The target is a putative NAD(P)H nitroreductase from Bacteroidota, and the sequence used here may cover only one domain of the protein.

Target sequence: MNIDEIIKNRRATPPRFLLNEKVDKDKISRMLENANWAPTHKETEPWRFIVSQEEKKDELAQDVFSYLQEKSNSGEEVNMQKAVKFRDNLSRVPVAIAIIMQRDEAKRIPEWEEVAAVSMAVQNMWLTATEMEMGAFWASPPFLPLLHNILGLKPGQKLLGFFFVGNISVDFPSPGRGPVEEKVEWR

The binder is a nanobody of 118 residues, numbered sequentially along its chain.

Starting nanobody: QVQLVETGGGLVQPGGSLKLSCAASGSIYRNTLMGWYRQAPGKQRELVATMLGETGPYSEDSVKGRFTISRDNAKNTVYLQMNSLKPEDTAVYYCNAEDIGMGGEEYWGQGTQVTVSS

Folding the sequences together gives this model.
């Protein structure tokens, strides 16, 4: 596949279509290596990743759900329908990669640039997964801020979601886009 | 909010045909996965056919060649054309819509009964 084909074929794959089978560590490592080549301002390199698979991933799914249930029972507003779906998806997928932004301690650049850099790193992983004929999904449920302690995040770190990735049971064509010329003004 | 309403179910003889419709109230976007699931008594709900926007119909092996999913975006409606119906196709058929964006929403219809019997 050439670059244009990879970009056009990259798509969100619903987690139910990710096969629950081992993914070679070499494939995971390749995605992470390519993520590390994302552009970065002032060399802050704000992307951090926690890879979970097999038993540790299943434990995480239960721990996250139990914690969210406790927060809901104590009166915090938690969308428990989304929490159930997140637990089930996290249990089902073969690989879950926590997407973490490390804020620069000296705050040399605006935070939005660091979020953008992490997002570009994730896009590199997604293009790499697509080239390897895998599917992926970026899960960003509204309760992400509650999960910082369970993941052991440090001050200055933000959880931006989870990258679910694996071999696919169904290969959906990428959805179309509206015309690019409607989004471009030539001057 | 999206609400989904299925129509077109009923009783049909083996070998017959039915066309199910699912009308959506609300905005349906290109990145919305729309499809049909079915649940026979005592069984788990299973995917039958789905498509993403206007592209790429997918049907499960058990119905491939017999069932065709299609979509009319102007009417916010998805269809399931069911041909060569068999008794094992008897089930409640549910329309599903899932926004495949980050954190996407999922919606279900109330279901329509399809019975294939002599």
């Amino acid at each position: 596949m050439n670059i244009d084909e990879i970009i056009k074929n990259r798509r969100a794959t619903p987690p139910r279509f990710l096969l629950n089978e081992k993914v070679d560590k070499d494939k995971i490592s390749r995605m992470l290596e390519n993520a590390n080549w994302a552009p970065t301002h002032k060399e802050t390199e704000p992307w951090r990743f926690i890879v979970s698979q097999e038993e540790k991933k299943d434990e995480l799914a239960q721990d996250v759900f139990s914690y969210l249930q406790e927060k809901s029972n104590s009166g915090e507003e938690v969308n428990m329908q989304k929490a159930v779906k997140f637990r089930d998806n996290l249990s089902r997928v073969p690989v879950a990669i926590a997407i973490i932004m490390q804020r620069d301690e000296a705050k040399r650049i605006p935070e939005w640039e660091e979020v953008a850099a992490v997002s570009m790193a994730v896009q590199n992983m997604w293009l790499t997964a697509t080239e390897m004929e895998m599917g992926a999904f970026w899960a960003s449920p509204p309760f992400l801020p509650l999960l910082h302690n369970i993941l052991g995040l440090k001050p200055g770190q933000k959880l931006l979601g989870f990258f679910f990735v694996g071999n696919i049971s169904v290969d959906f064509p990428s959805p179309g886009r509206g015309p690019v010329e409607e989004k471009v003004e030539w001057r | 909010q999206v609400q989904l309403v299925e129509t077109g179910g009923g009783l049909v003889q083996p070998g017959g045909s039915l066309k199910l419709s699912c009308a959506a109230s609300g905005s349906i976007y290109r990145n919305t996965l729309m499809g049909w699931y079915r649940q026979a008594p005592g069984k788990q709900r299973e995917l039958v056919a789905t498509m993403l926007g206007e592209t790429g119909p997918y049907s499960e092996d058990s119905v491939k060649g017999r069932f065709t999913i299609s979509r009319d975006n102007a009417k916010n409606t998805v269809y399931l054309q069911m041909n060569s119906l068999k008794p094992e196709d008897t089930a409640v058929y549910y329309c599903n819509a899932e926004d495949i964006g980050m954190g996407g929403e999922e919606y279900w219809g109330q279901g329509t009964q399809v019975t294939v019997s002599s």

The site on the target brings together a loop carrying P14, R16 and F17, a helix bearing K82, K85 and F86, a strand and loop running from F137 to P142, and a proline-rich loop that includes V170, F172 and P175. All structures and changes in binding described here come from computation, not experiment.

In the starting design, the nanobody's CDR3 lays I100 against target P14 and F137, and M102 against W138 and S140, while its E98, E105 and E106 pair with the helix lysines. L33 in CDR1 and T50 in CDR2 meet target F172. This design is the initial parent sequence, and each mutant is compared with the best design found up to that point.

The first mutant changes N to L at position 31 and G to A at position 101, and its predicted binding is weaker. In the parent, N31 only grazes target P175, and G101 target F137. The mutant cannot be placed reliably on the target, so its contacts offer no explanation.

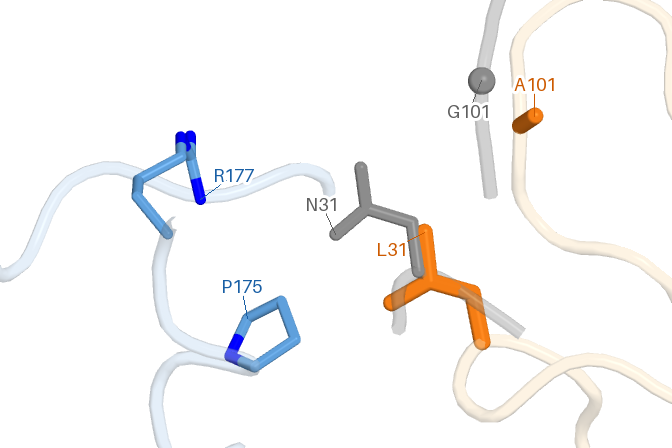
N to L at position 31 and G to A at position 101 near target P175 and R177, with old side chains in gray, new ones in orange and target residues in blue. In every panel, a dashed line is a polar contact in that particular model; a bond that most other predictions lack is treated as absent in the text.

Changing L to R at position 52 and G to E at position 103 weakens predicted binding. L52 lies against target R11, and G103 skims K82, W138 and S140. No dependable arrangement emerges for the mutant. An arginine beside R11 could be repelled, and glutamate may crowd the space left by glycine, but both ideas are inferences.

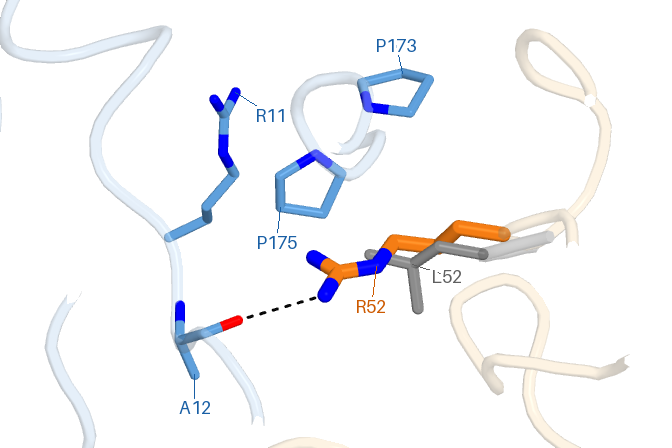
L to R at position 52, with target R11, A12, P173 and P175.

With L to Y at position 33 and E to S at position 98, predicted binding is weaker. The parent uses L33 to contact target F172 and E98 to form a salt bridge with K85. The mutant's placement is uncertain, though serine cannot supply that charge and tyrosine needs more room than leucine.

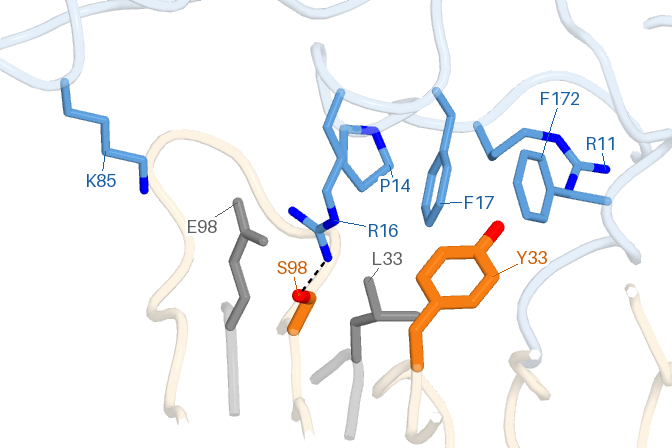
L to Y at position 33 and E to S at position 98, with target P14, R16, K85 and F172.

T to I at position 50, together with L to V at position 52, leaves predicted binding about the same. I50 keeps the threonine's contact with target F172 and adds F17, while V52 meets F172 in place of R11. The binder's N31 gains a hydrogen bond to the backbone of target G176, but its I100 loses F137. The gains and losses may cancel, and the parent sequence is kept.

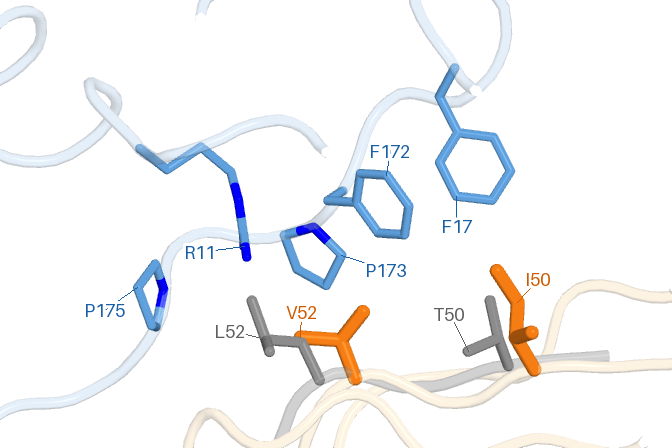
T to I at position 50 and L to V at position 52, with target R11, F17 and F172.

The next mutant carries I to L at position 100 and G to M at position 104. Predicted binding is much stronger. L100 touches target P14 and F137 just as isoleucine does. G104 has no steady contact, whereas M104 reaches target K85, F86, A139 and P141, a largely nonpolar surface that suits a flexible, hydrophobic side chain. The binder's M102 also gains a backbone-to-backbone hydrogen bond with target S140, and its T50 meets F17. The new methionine is a plausible source of the gain, although the changes are not tested separately. This mutant becomes the parent sequence.

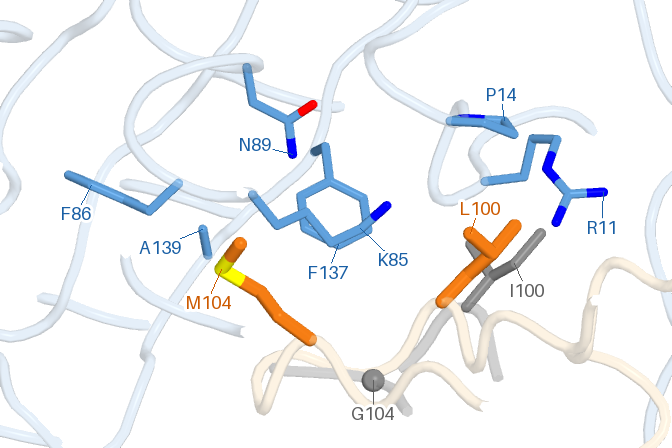
I to L at position 100 and G to M at position 104, with target P14, K85, F86, F137 and A139.

Predicted binding is much weaker after changing L to Y at position 100 and E to Y at position 105. Y100 extends beyond the leucine's partners to target A12 and P15, but Y105 gives up the salt bridge with K82 and finds no stable replacement. The backbone hydrogen bond between binder M102 and target S140 also disappears, as does that between binder N31 and target R11. Wider contact by a ring apparently does not compensate for these polar losses.

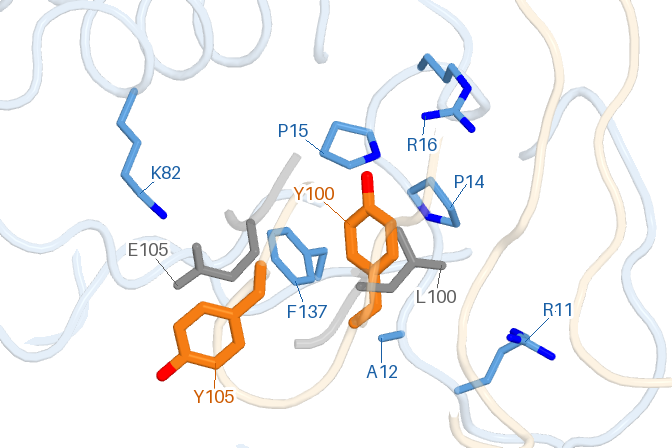
L to Y at position 100 and E to Y at position 105, with target A12, P14, P15, K82 and F137.

A mutant with L to Y at position 52 and L to R at position 100 is also predicted to bind much more weakly. In this parent, L52 rests against target R11 and F172, and L100 against P14 and F137. The mutant has no reliable bound structure. A charged arginine would be expected to suit the nonpolar surface at position 100 poorly, but the tyrosine may contribute too.

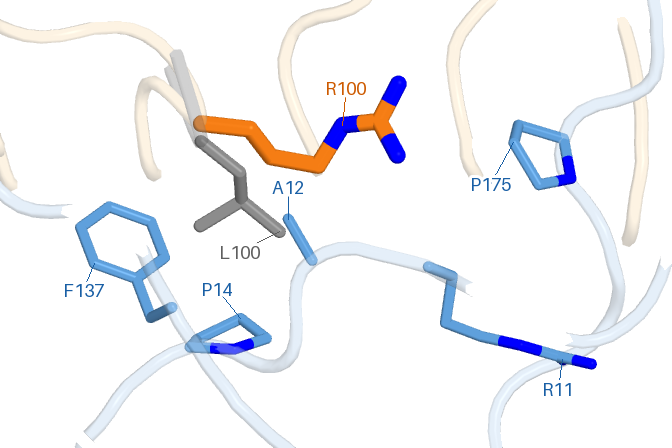
L to R at position 100, with target R11, P14 and F137.

Replacing L with A at position 33 and Y with G at position 58 makes predicted binding much weaker. L33 covers target P14 and F172, whereas alanine only brushes R16. Y58 lies across target F17, V170 and F172, and glycine holds none of them. Other binder residues find new partners, with T50 hydrogen bonding to target R16 and P57 reaching F17, but these seem a poor exchange for the lost hydrophobic packing.

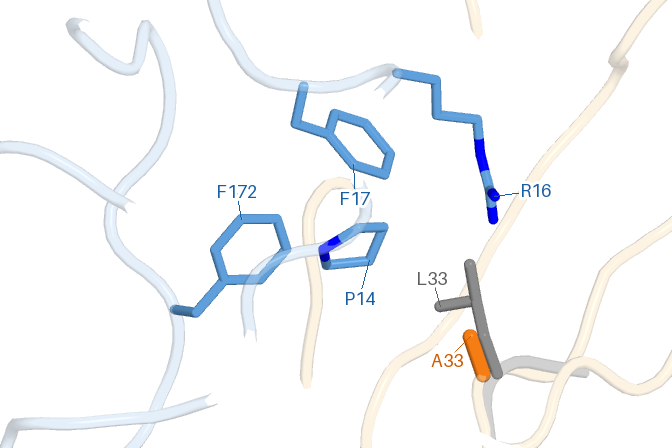
L to A at position 33, with target P14, R16, F17 and F172.

For Y to T at position 58 with G to S at position 101, predicted binding is again much weaker. T58 retains target V170 but loses F17 and F172, while S101, like glycine, scarcely meets F137. A new salt bridge from binder E98 to target R16 does not rescue the mutant. Both substitutions at position 58 are consistent with a need for a large ring beside the target's phenylalanines, although neither is made alone.

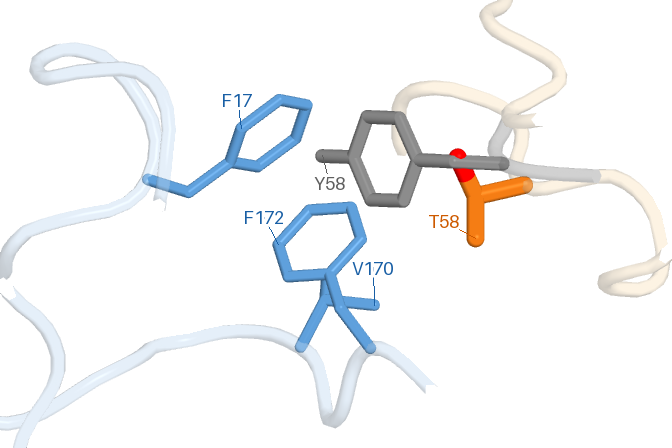
Y to T at position 58, with target F17, V170 and F172.

Combining L to Y at position 100 with E to Q at position 105 gives much weaker predicted binding. The mutant's position on the target is unresolved. Glutamine resembles glutamate in shape but lacks the charge that pairs with target K82. Since both mutants that remove this charge also put tyrosine in the leucine's place beside P14 and F137, the two effects cannot be separated.

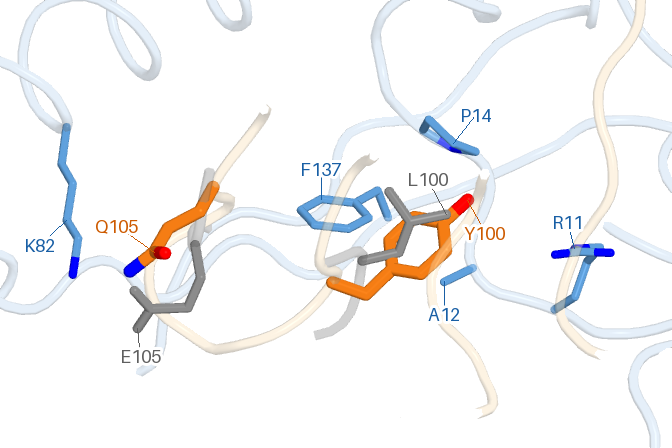
L to Y at position 100 and E to Q at position 105, with target P14, K82 and F137.

When E changes to G at position 54 and P to T at position 57, predicted binding is stronger. Neither original residue holds a steady contact, nor does G54, and T57 only lightly touches target V170 and F172. The binder's N31 now sits against target P175, while its Y37 loses packing against R16. These contacts do not readily explain the gain, which may come from a freer CDR2 backbone. Both changes are carried forward in a new parent sequence.

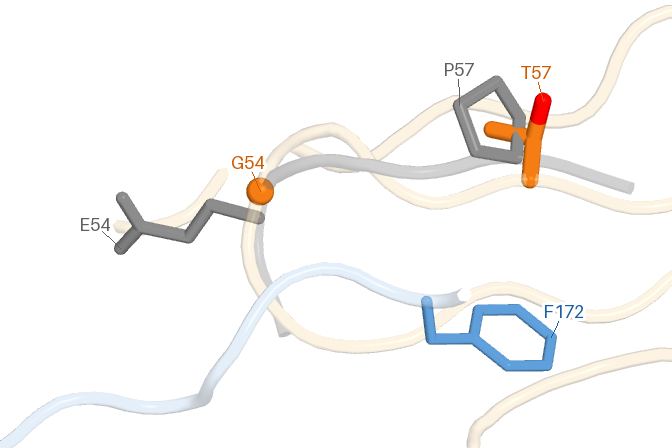
E to G at position 54 and P to T at position 57, with target F172.

E to F at position 98 and G to S at position 103 together yield much weaker predicted binding. E98 lies along target K85 and forms a salt bridge with it, whereas F98 turns to P14 and F137. The backbone hydrogen bond from G103 to target K82 is lost, with S103 only skimming S140. The binder's R30 and N31 also leave target P175. A loosened hold on the helix lysines is a likely cause.

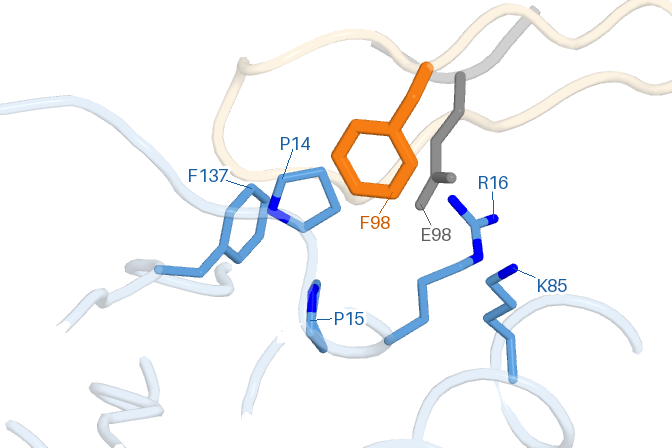
E to F at position 98, with target P14, R16, K85 and F137.

Predicted binding weakens with L to F at position 52 and G to A at position 56. F52 keeps the leucine's contact with target F172 and adds P173 and P175. A56 loses the glycine's light touch on F172 and P173, and binder N31 loses P175. The ring may displace its neighbor, or alanine may strain the loop, but the contacts do not settle the matter.

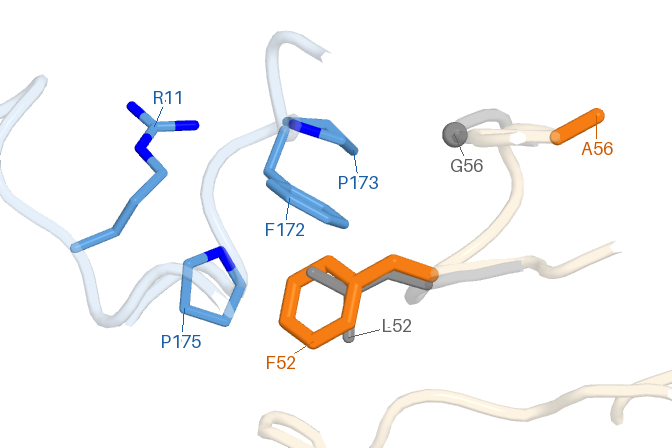
L to F at position 52 and G to A at position 56, with target F172, P173 and P175.

Pairing T to L at position 50 with E to F at position 98 leads to much weaker predicted binding. L50 meets target F17 as threonine does. F98 abandons K85 for target P14, P15 and F137, while binder L100 loses F137 and Y58 loses F17. The phenylalanine seems to compete for a surface that L100 already covers, at the cost of a salt bridge.

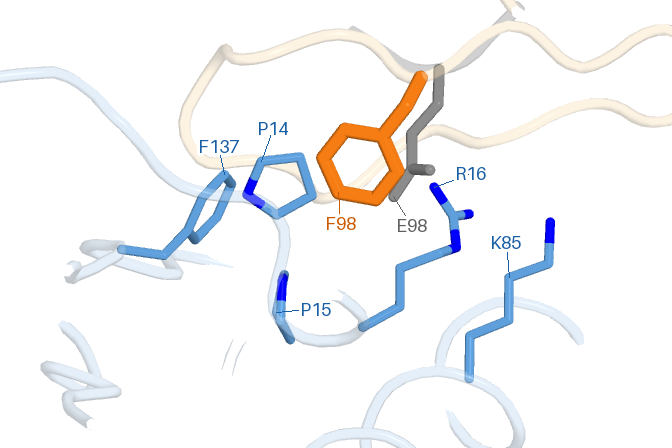
E to F at position 98, with target P14, P15, K85 and F137.

The mutant with E to F at position 98 and E to D at position 105 has much weaker predicted binding as well. D105 preserves the salt bridge with target K82. F98 again exchanges K85 for P14 and F137, and binder E106 no longer packs along K85. Because the aspartate keeps its partner, suspicion falls mainly on the phenylalanine.

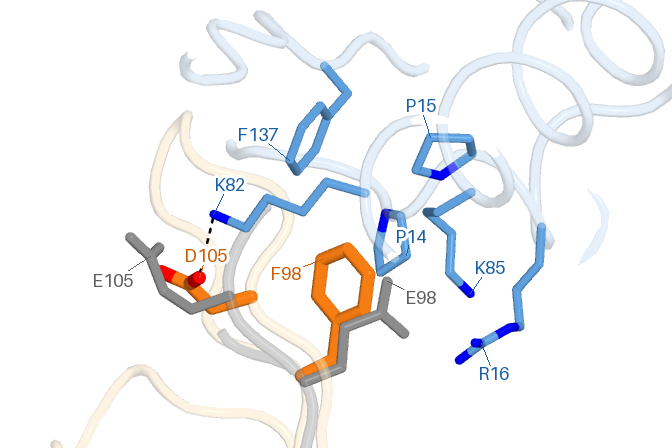
E to F at position 98 and E to D at position 105, with target P14, K82, K85 and F137.

Predicted binding is essentially unchanged by T to L at position 50 with E to D at position 106. L50 stays against target F17, and the shorter D106 keeps the salt bridge with K85, though not the packing along it. The tolerance of L50 here suggests that F98 is the costly change in the earlier pairing. The parent sequence is retained.

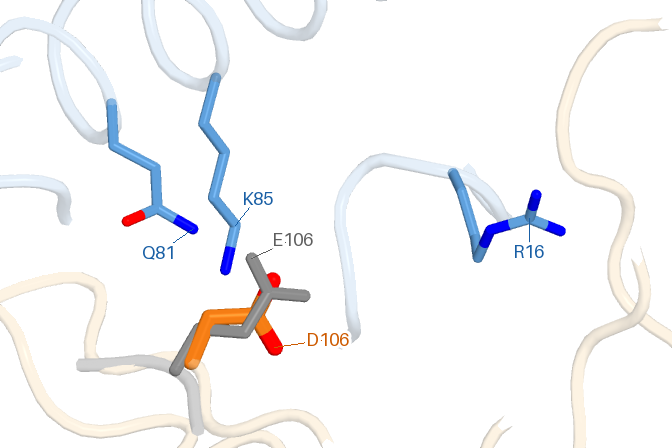
E to D at position 106, with target R16, Q81 and K85.

Changing L to T at position 52 and E to F at position 98 results in weaker predicted binding. T52 leaves target F172 to lie against S174 and P175, hydrogen bonding to the S174 backbone. F98 once more trades K85 for P14 and F137, as binder L100 loses F137 and both T50 and Y58 lose F17. The new hydrogen bond may explain why this decline is milder than in the other F98 mutants.

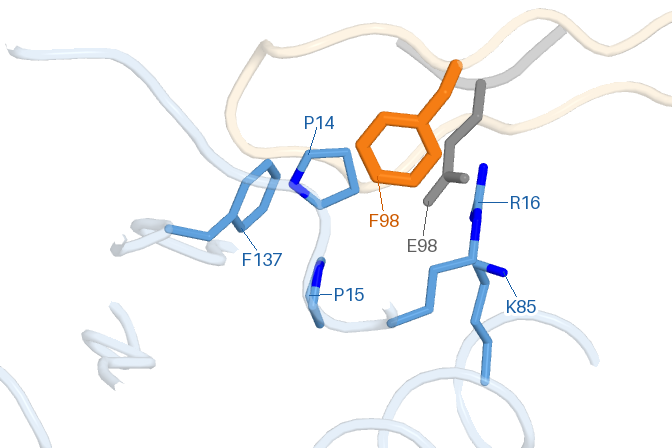
E to F at position 98, with target P14, P15, K85 and F137.

With M to P at position 102 and M to G at position 104, predicted binding is much weaker. M102 rests against target W138 and S140 and bonds to the S140 backbone. Proline, which has no amide hydrogen, loses that bond and only grazes both residues. G104 vacates target K85, F86, A139 and P141, merely brushing K82, and the backbone hydrogen bond of binder G103 moves from K82 to S140. The result suggests that the methionines jointly anchor CDR3.

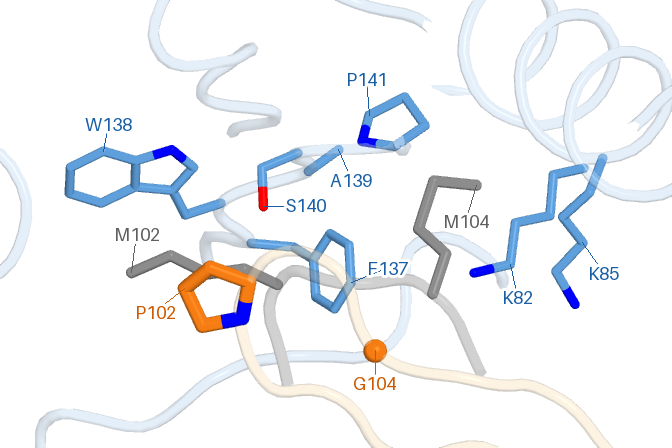
M to P at position 102 and M to G at position 104, with target K85, W138, A139, S140 and P141.

The best design overall combines E to G at position 54, P to T at position 57, I to L at position 100 and G to M at position 104. Its predicted binding is much stronger than that of the starting design, and its interface is modelled with confidence.

Final nanobody: QVQLVETGGGLVQPGGSLKLSCAASGSIYRNTLMGWYRQAPGKQRELVATMLGGTGTYSEDSVKGRFTISRDNAKNTVYLQMNSLKPEDTAVYYCNAEDLGMGMEEYWGQGTQVTVSS

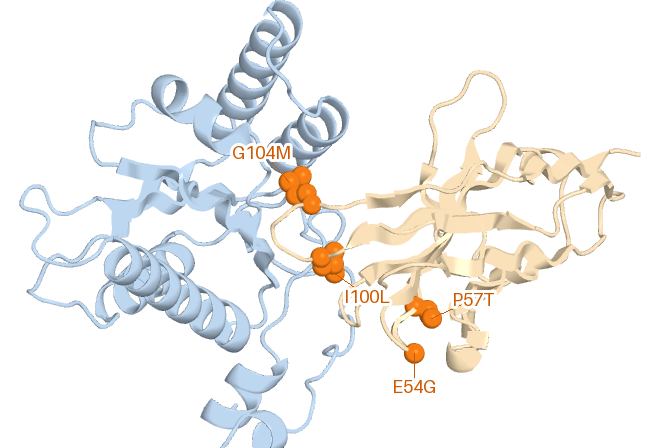
The final complex, with the target in pale blue, the binder in pale orange and side chains that differ from the start as orange spheres.

For this target, the predictions favor a CDR3 that combines hydrophobic side chains with acidic ones. Leucine at binder position 100 covers target P14 and F137, methionine at 102 lies against W138 and S140 while bonding to the backbone, and methionine at 104 fills the surface around F86, A139 and P141. Acids at binder positions 98, 105 and 106 pair with target K85 and K82, and aspartate appears acceptable at 106. Outside CDR3, the predictions favor leucine at 33, a modest aliphatic residue at 52 and tyrosine at 58 against the patch formed by target F17, V170 and F172. Position 50 tolerates threonine, isoleucine or leucine, and glycine at 54 with threonine at 57 is preferred despite little direct contact.

The predictions disfavor mutants that remove a CDR3 acid, shrink the side chains at 58, 102 or 104, put tyrosine or arginine at 52 or 100, or replace the glycines at 56, 101 and 103. Since every mutant carries paired changes, these preferences are inferred from combinations. They suggest that added aromatic contact is not worth the loss of an existing salt bridge or backbone hydrogen bond.